The starting design was a 113-residue nanobody set against a DUF1858 domain-containing protein from a Nitrospirota bacterium. All structures and binding effects described here were predicted by a model and are not experimental findings.

Target sequence: MLKKMKKEDINPDTKISALLQEHPELMDFFLSLGLCGCEYGHDPSLGWPLWRAAKEKNLQVKELIEEIKKRLP

Starting nanobody: QVQLQESGGGLVQAGGSLRLSCAASGNPDDLSLMGWYRQAPGKEREFVAAIFWRGSAAYADSVKGRFTISRDNAKNTVYLQMNSLKPEDTAVYYCASGARKYWGQGTQVTVSS

Folding the sequences together gives this model.
């Protein structure tokens, strides 16, 4: 049995794909930042850890994580 | 509930500038991440820019260096400063909030060559 990801477990190394597996409602959040939106299935951001998503979008990873946590139970 | 009202669109020559505004009201939890999308005729709506409450901002590659998103939290208003406009920027621009849950009616931007 895989352990459920809790929101306190989210850190800069957490992959977007792992988040979306546990919390598919976050898809619209990532799309709101221009992530995960490749029509060809060639959007590599699904495999990115959060620190890389933040870097590529010129965001601070701490702020990205806080916004993710606001959207989780 | 969130209400969003865009303004500032219009017709402009290539190389010109426009500033869009999005006045927002409603549940503060749904206003922390706001952004702009655009839709050209016959194309899907595409991401342009987003801004967090504290001002951290993300951009589509096609607009980086030309567009700037900003916000005035006291007025609950988000802006898109569009410089060096190109004909391919022609679209209806939509304000969005709540991670794409709420949308404005859109404002037309037309860039002539």

Residues are numbered sequentially along each chain, without an antibody numbering scheme.

In CDR1, the binder's Leu33 rested on target Phe29 and Leu33, and its Ser32 hydrogen-bonded to Glu67. In CDR2, Phe52 lay against target Phe29, Leu33, Leu59, Glu63, Leu64 and Glu67, while Ala58 met Lys57 and Leu59. In CDR3, Ala99 touched target Phe29, and Arg100 formed a salt bridge with Asp28. From the framework, Tyr37 hydrogen-bonded to the backbone of target Leu31, and Phe47 covered target Ser32, Leu33 and Gly34. Each variant was compared with the baseline, the best design up to that point.

## Variant 1: L33W

L33W was predicted to destabilize the complex. The binder's leucine had fitted against target Phe29 and Leu33, but tryptophan could not be placed reliably. Its double ring was probably too bulky for this spot.

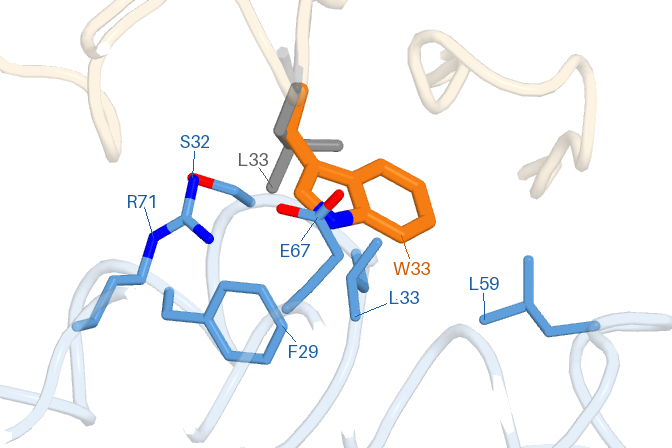
L33W laid onto the earlier design's pose, with the old side chain gray, the new one orange and target residues, including Phe29 and Leu33, blue. Each close-up shows one of several predicted models, with close polar atoms joined by dashes; some don't hold up in repeat predictions, and the text doesn't count them.

## Variant 2: F52V

With F52V, the nanobody was less likely to bind, by the model. Phenylalanine had spanned the target's helical surface from Phe29 to Glu67, whereas the valine variant's position was uncertain. Valine may have been too short to cover that surface.

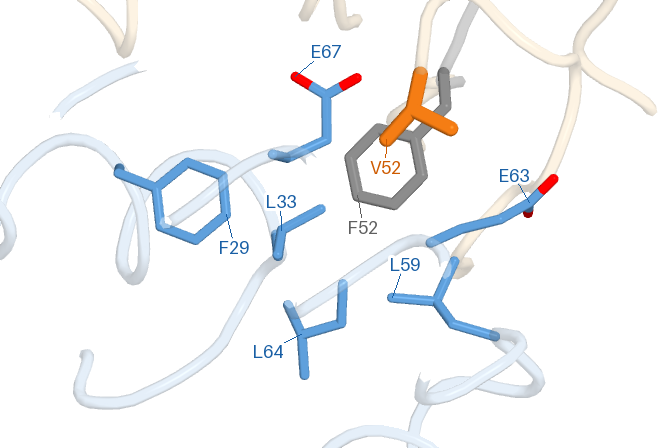
F52V with target Phe29, Leu33, Leu59 and Leu64.

## Variant 3: F52I

F52I was expected to reduce affinity. Again, phenylalanine's broad contact gave way to an uncertain arrangement. Isoleucine and valine both branch right beside the backbone, a shape that may fit poorly here.

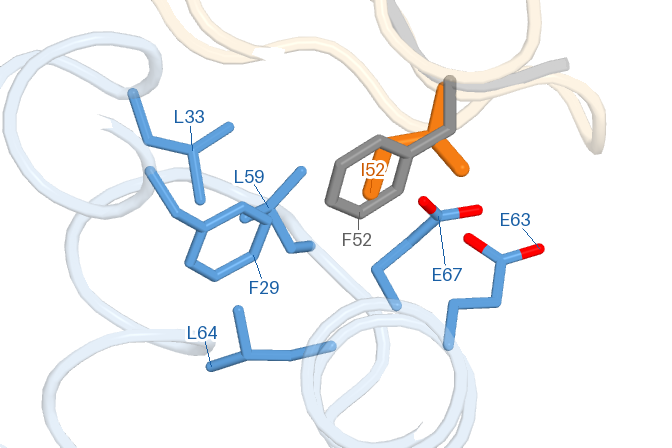
F52I among target Phe29, Leu33, Glu63 and Glu67.

## Variant 4: L33P

L33P was predicted to stabilize the complex and became the baseline. Proline kept leucine's contacts with target Phe29 and Leu33. Elsewhere, the binder's Ala50 reached target Leu33, the backbone of its Ser32 hydrogen-bonded to Arg71, and its Ser56 bonded to the Gln60 backbone. A compact, rigid ring may have let the loops settle closer.

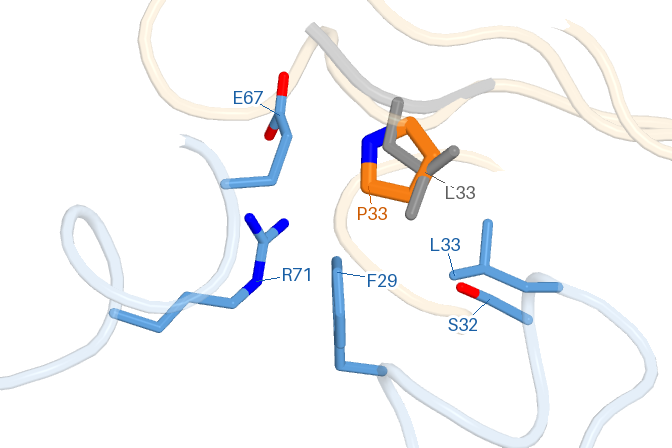
L33P beside target Phe29, Leu33 and Arg71.

## Variant 5: W53Y

W53Y left predicted affinity about the same and was not kept. Both aromatic rings only grazed target Glu67, suggesting that neither contributed much. The binder's Ser56 lost a backbone hydrogen bond to Glu63, with no clear cost.

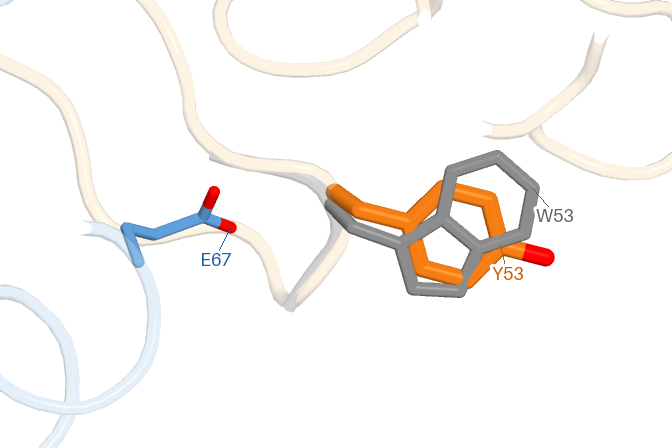
W53Y near target Glu67.

## Variant 6: Y59F

The model rated Y59F less likely to bind. Like the binder's original tyrosine, phenylalanine only brushed target Lys57, but binder Ala50 lost contact with target Leu33. Removing the hydroxyl may therefore have acted indirectly.

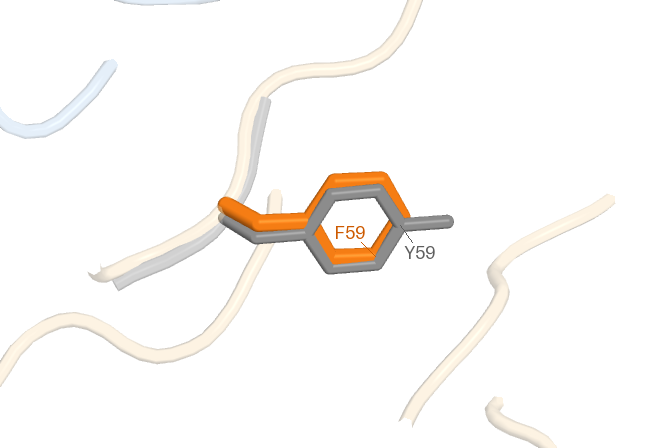
Y59F, with no target residue close enough to draw.

## Variant 7: Y59V

Y59V was expected to enhance affinity and joined L33P in the baseline. Tyrosine's faint contact with target Lys57 disappeared, and valine made no lasting contact of its own, while binder Ser56 gained packing against Glu63. A small shift in CDR2 is plausible, but the contacts do not explain why valine and phenylalanine differed.

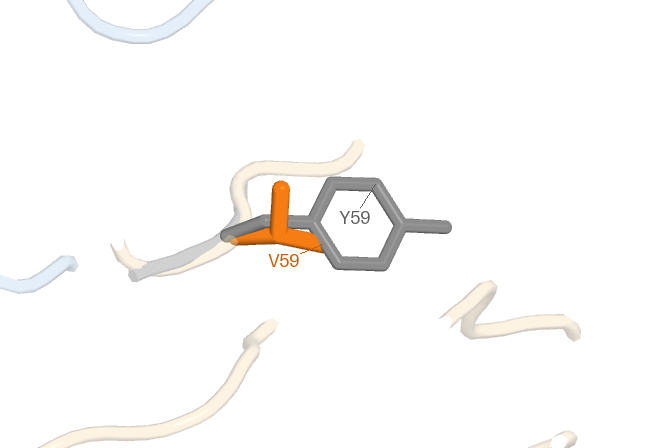
Y59V, with no target residue within drawing range.

## Variant 8: G55Y

G55Y was predicted to destabilize the complex severely. Glycine and tyrosine each had only marginal contact with target Glu63, so the interface offered no explanation. Glycine permits backbone angles that strain other residues, and this loop may need them.

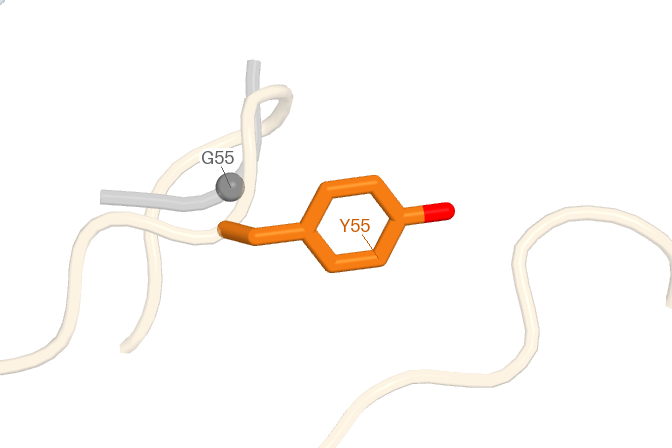
G55Y, with no target residue near enough to show.

## Variant 9: F52L

F52L made binding more likely, by the model, and was carried forward. Leucine retained target Leu33, Glu63 and Glu67 but gave up Phe29, Leu59 and Leu64, while the backbone of binder Trp53 gained a hydrogen bond to Glu67. Leucine branches farther out than valine or isoleucine, so shape may have mattered more than coverage, although those two were tried on an earlier baseline.

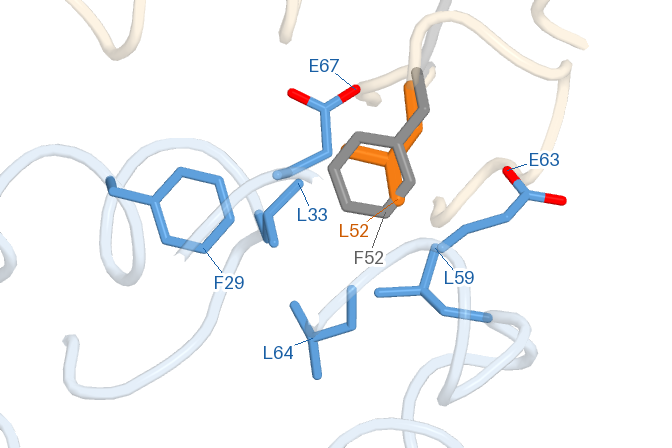
F52L with target Leu33, Glu63 and Glu67.

## Variant 10: S56H

Expected affinity fell sharply with S56H. Serine had hydrogen-bonded to the backbone of target Gln60 and, through its own backbone, to Glu63. Histidine still bonded to Glu63 but only rested against Gln60 and Leu59. The binder's Arg54 gained a backbone bond to Glu63 but lost its packing on Glu66, and Trp53 lost its bond to Glu67, suggesting that the larger side chain displaced the loop.

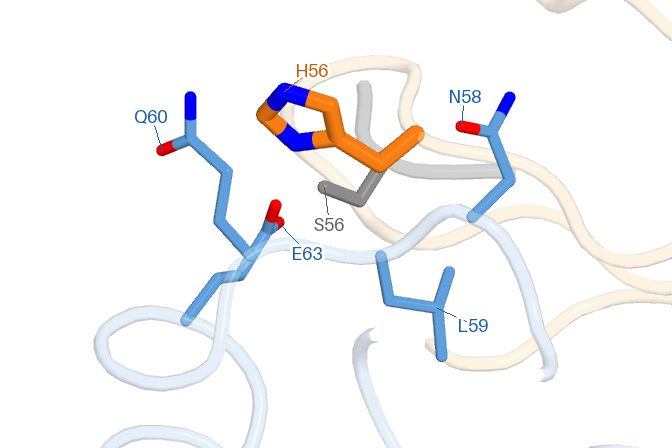
S56H beside target Leu59, Gln60 and Glu63.

## Variant 11: W53Y

Tried on the newer baseline, W53Y again left the complex's predicted stability essentially unchanged and was set aside. Tyrosine preserved tryptophan's hydrogen bond to target Glu67, which came from the backbone and so did not require a particular ring.

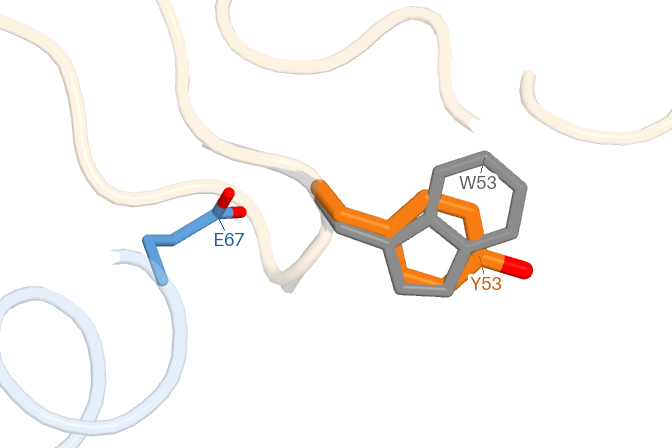
W53Y alongside target Glu67.

## Variant 12: R54V

The R54V variant was far less likely to bind, by the model. Arginine had lain along target Glu63 and Glu66, forming a salt bridge with the latter. Valine reached only Glu63, and the backbone bond from binder Trp53 moved from Glu67 to Glu63. This acidic stretch of helix appeared to favor a long, positive side chain.

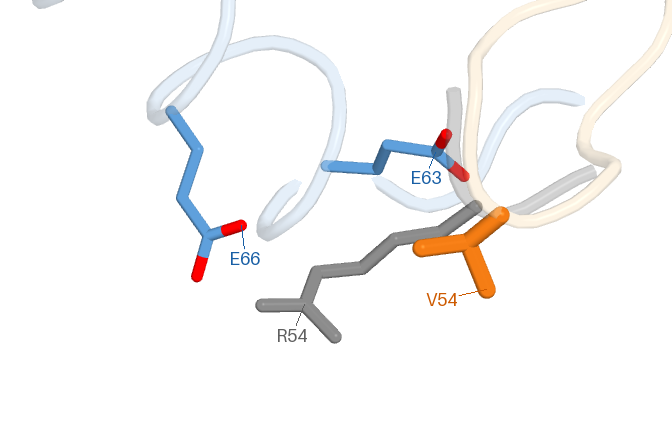
R54V with target Glu63 and Glu66.

## Variant 13: R100L

R100L was predicted to stabilize the complex and entered the baseline. Leucine kept arginine's packing against target Leu31 and Ser32 but gave up the Asp28 salt bridge. The binder's Tyr37 switched its hydrogen bond from the backbone of target Leu31 to that of Ser32, and packed there too. Close nonpolar contact may have been worth more here than a charge pair.

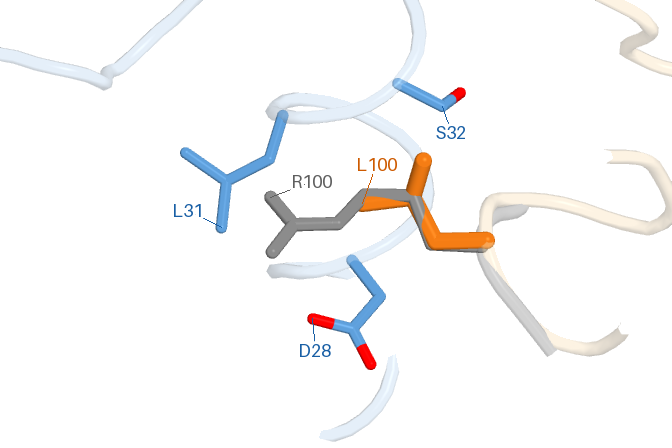
R100L beside target Asp28, Leu31 and Ser32.

## Variant 14: G98N

G98N made no clear difference to expected affinity, so the baseline stood. Glycine had scarcely reached target Arg71, whereas asparagine hydrogen-bonded to it through both backbone and side chain. Such bonds may only replace those already made with water.

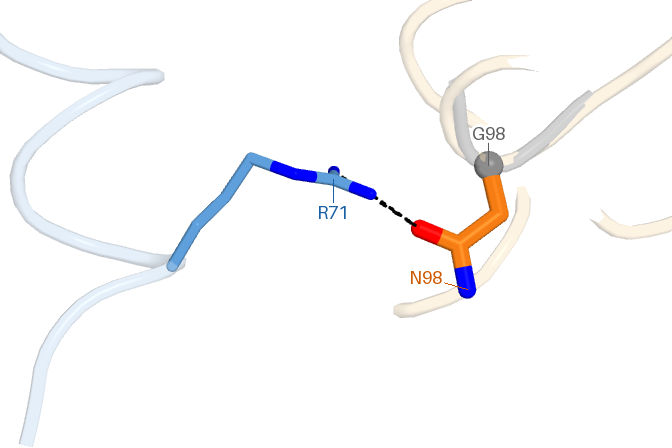
G98N next to target Arg71.

## Variant 15: A99F

A99F was predicted to destabilize the complex. Alanine had touched only target Phe29. Phenylalanine also reached Asp28 and Arg71, and the backbone of binder Asp29 gained a bond to Arg71. The added contacts do not explain the loss, though the ring may have crowded its charged neighbors.

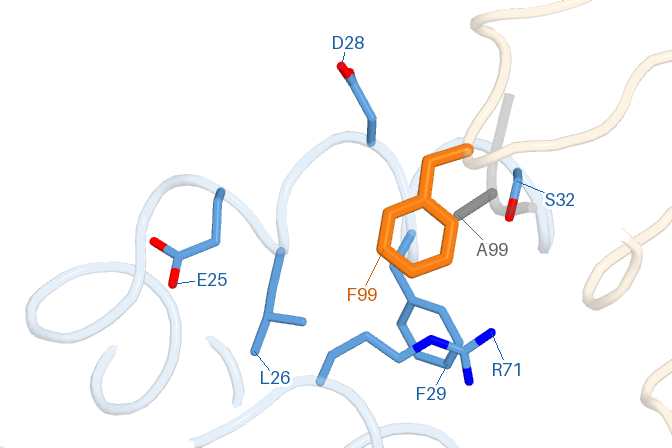
A99F among target Asp28, Phe29 and Arg71.

## Variant 16: A57M

A57M was expected to reduce affinity. Methionine, like alanine, only skimmed target Lys57, Asn58 and Leu59. The binder's Leu52 gained contact with Leu59, but Ala50 left target Leu33, and Ser56 lost its Gln60 bond and its packing against Glu63. The longer side chain probably unsettled CDR2.

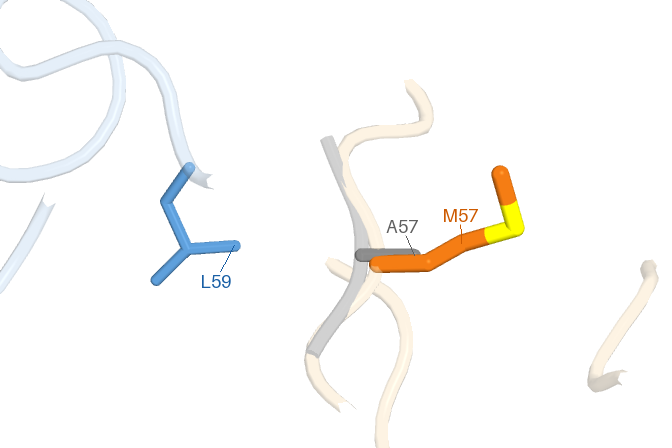
A57M near target Leu59.

## Variant 17: S56Q

The model made binding much less likely with S56Q. Like serine, glutamine hydrogen-bonded to target Glu63 and the Gln60 backbone, and it packed more widely. However, the binder's Trp53 lost its Glu67 bond, and Ala58 left target Leu59 as Leu52 reached it. As with histidine, extra size seemed to disturb the neighbors.

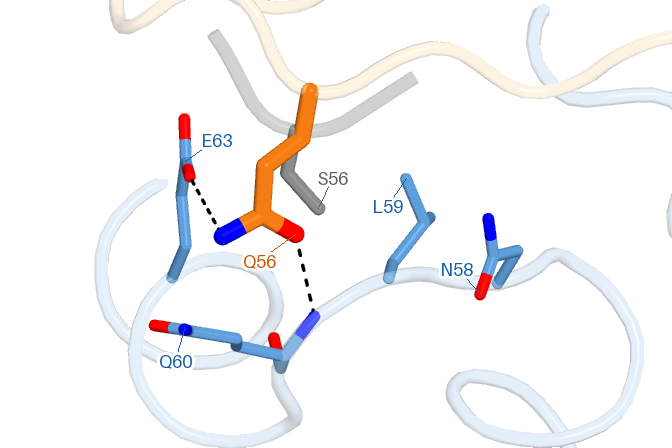
S56Q with target Leu59, Gln60 and Glu63.

## Variant 18: L100F

L100F held predicted affinity roughly level and was not adopted. Phenylalanine kept leucine's contacts with target Leu31 and Ser32 and added Asp28, which binder Ala99 now touched too. The site apparently tolerated a larger hydrophobic group without rewarding it.

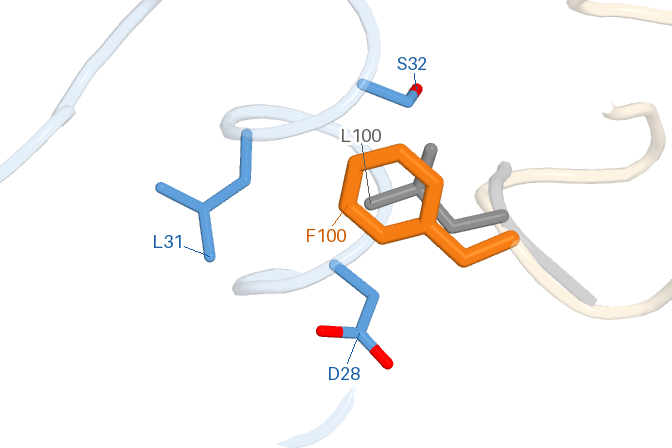
L100F beside target Asp28, Leu31 and Ser32.

## What the predictions favor

The best design was variant 13, carrying L33P, F52L, Y59V and R100L. It was predicted to form a far more stable complex than the start, with a confidently modelled interface.

Final nanobody: QVQLQESGGGLVQAGGSLRLSCAASGNPDDLSPMGWYRQAPGKEREFVAAILWRGSAAVADSVKGRFTISRDNAKNTVYLQMNSLKPEDTAVYYCASGALKYWGQGTQVTVSS

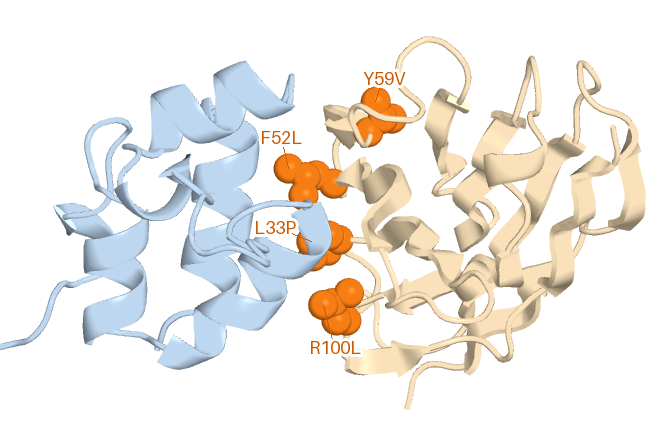
The final complex, with the target pale blue, the binder pale orange and side chains that differ from the start as orange spheres.

The predictions favored compact hydrophobic side chains around target Phe29 and Leu33, supplied by the binder's Pro33, Leu52 and Ala99. Target Leu31 and Ser32 suited leucine or phenylalanine at binder position 100. The binder's Ser32, Tyr37, Phe47, Ala50 and Ala58 also carried the interface but were never varied.

Along target Gln60, Glu63, Glu66 and Glu67, the model favored a CDR2 with positive Arg54, flexible Gly55 and small, polar Ser56, and changes at these positions brought the largest predicted losses. Position 53 accepted either aromatic tried, and valine was preferred at 59, away from the target.

The changes to avoid, by these predictions, were added bulk at binder positions 33, 55, 56, 57 and 99, valine or isoleucine at 52, and loss of the arginine facing Glu66. Extra contacts alone did not reliably improve predicted binding.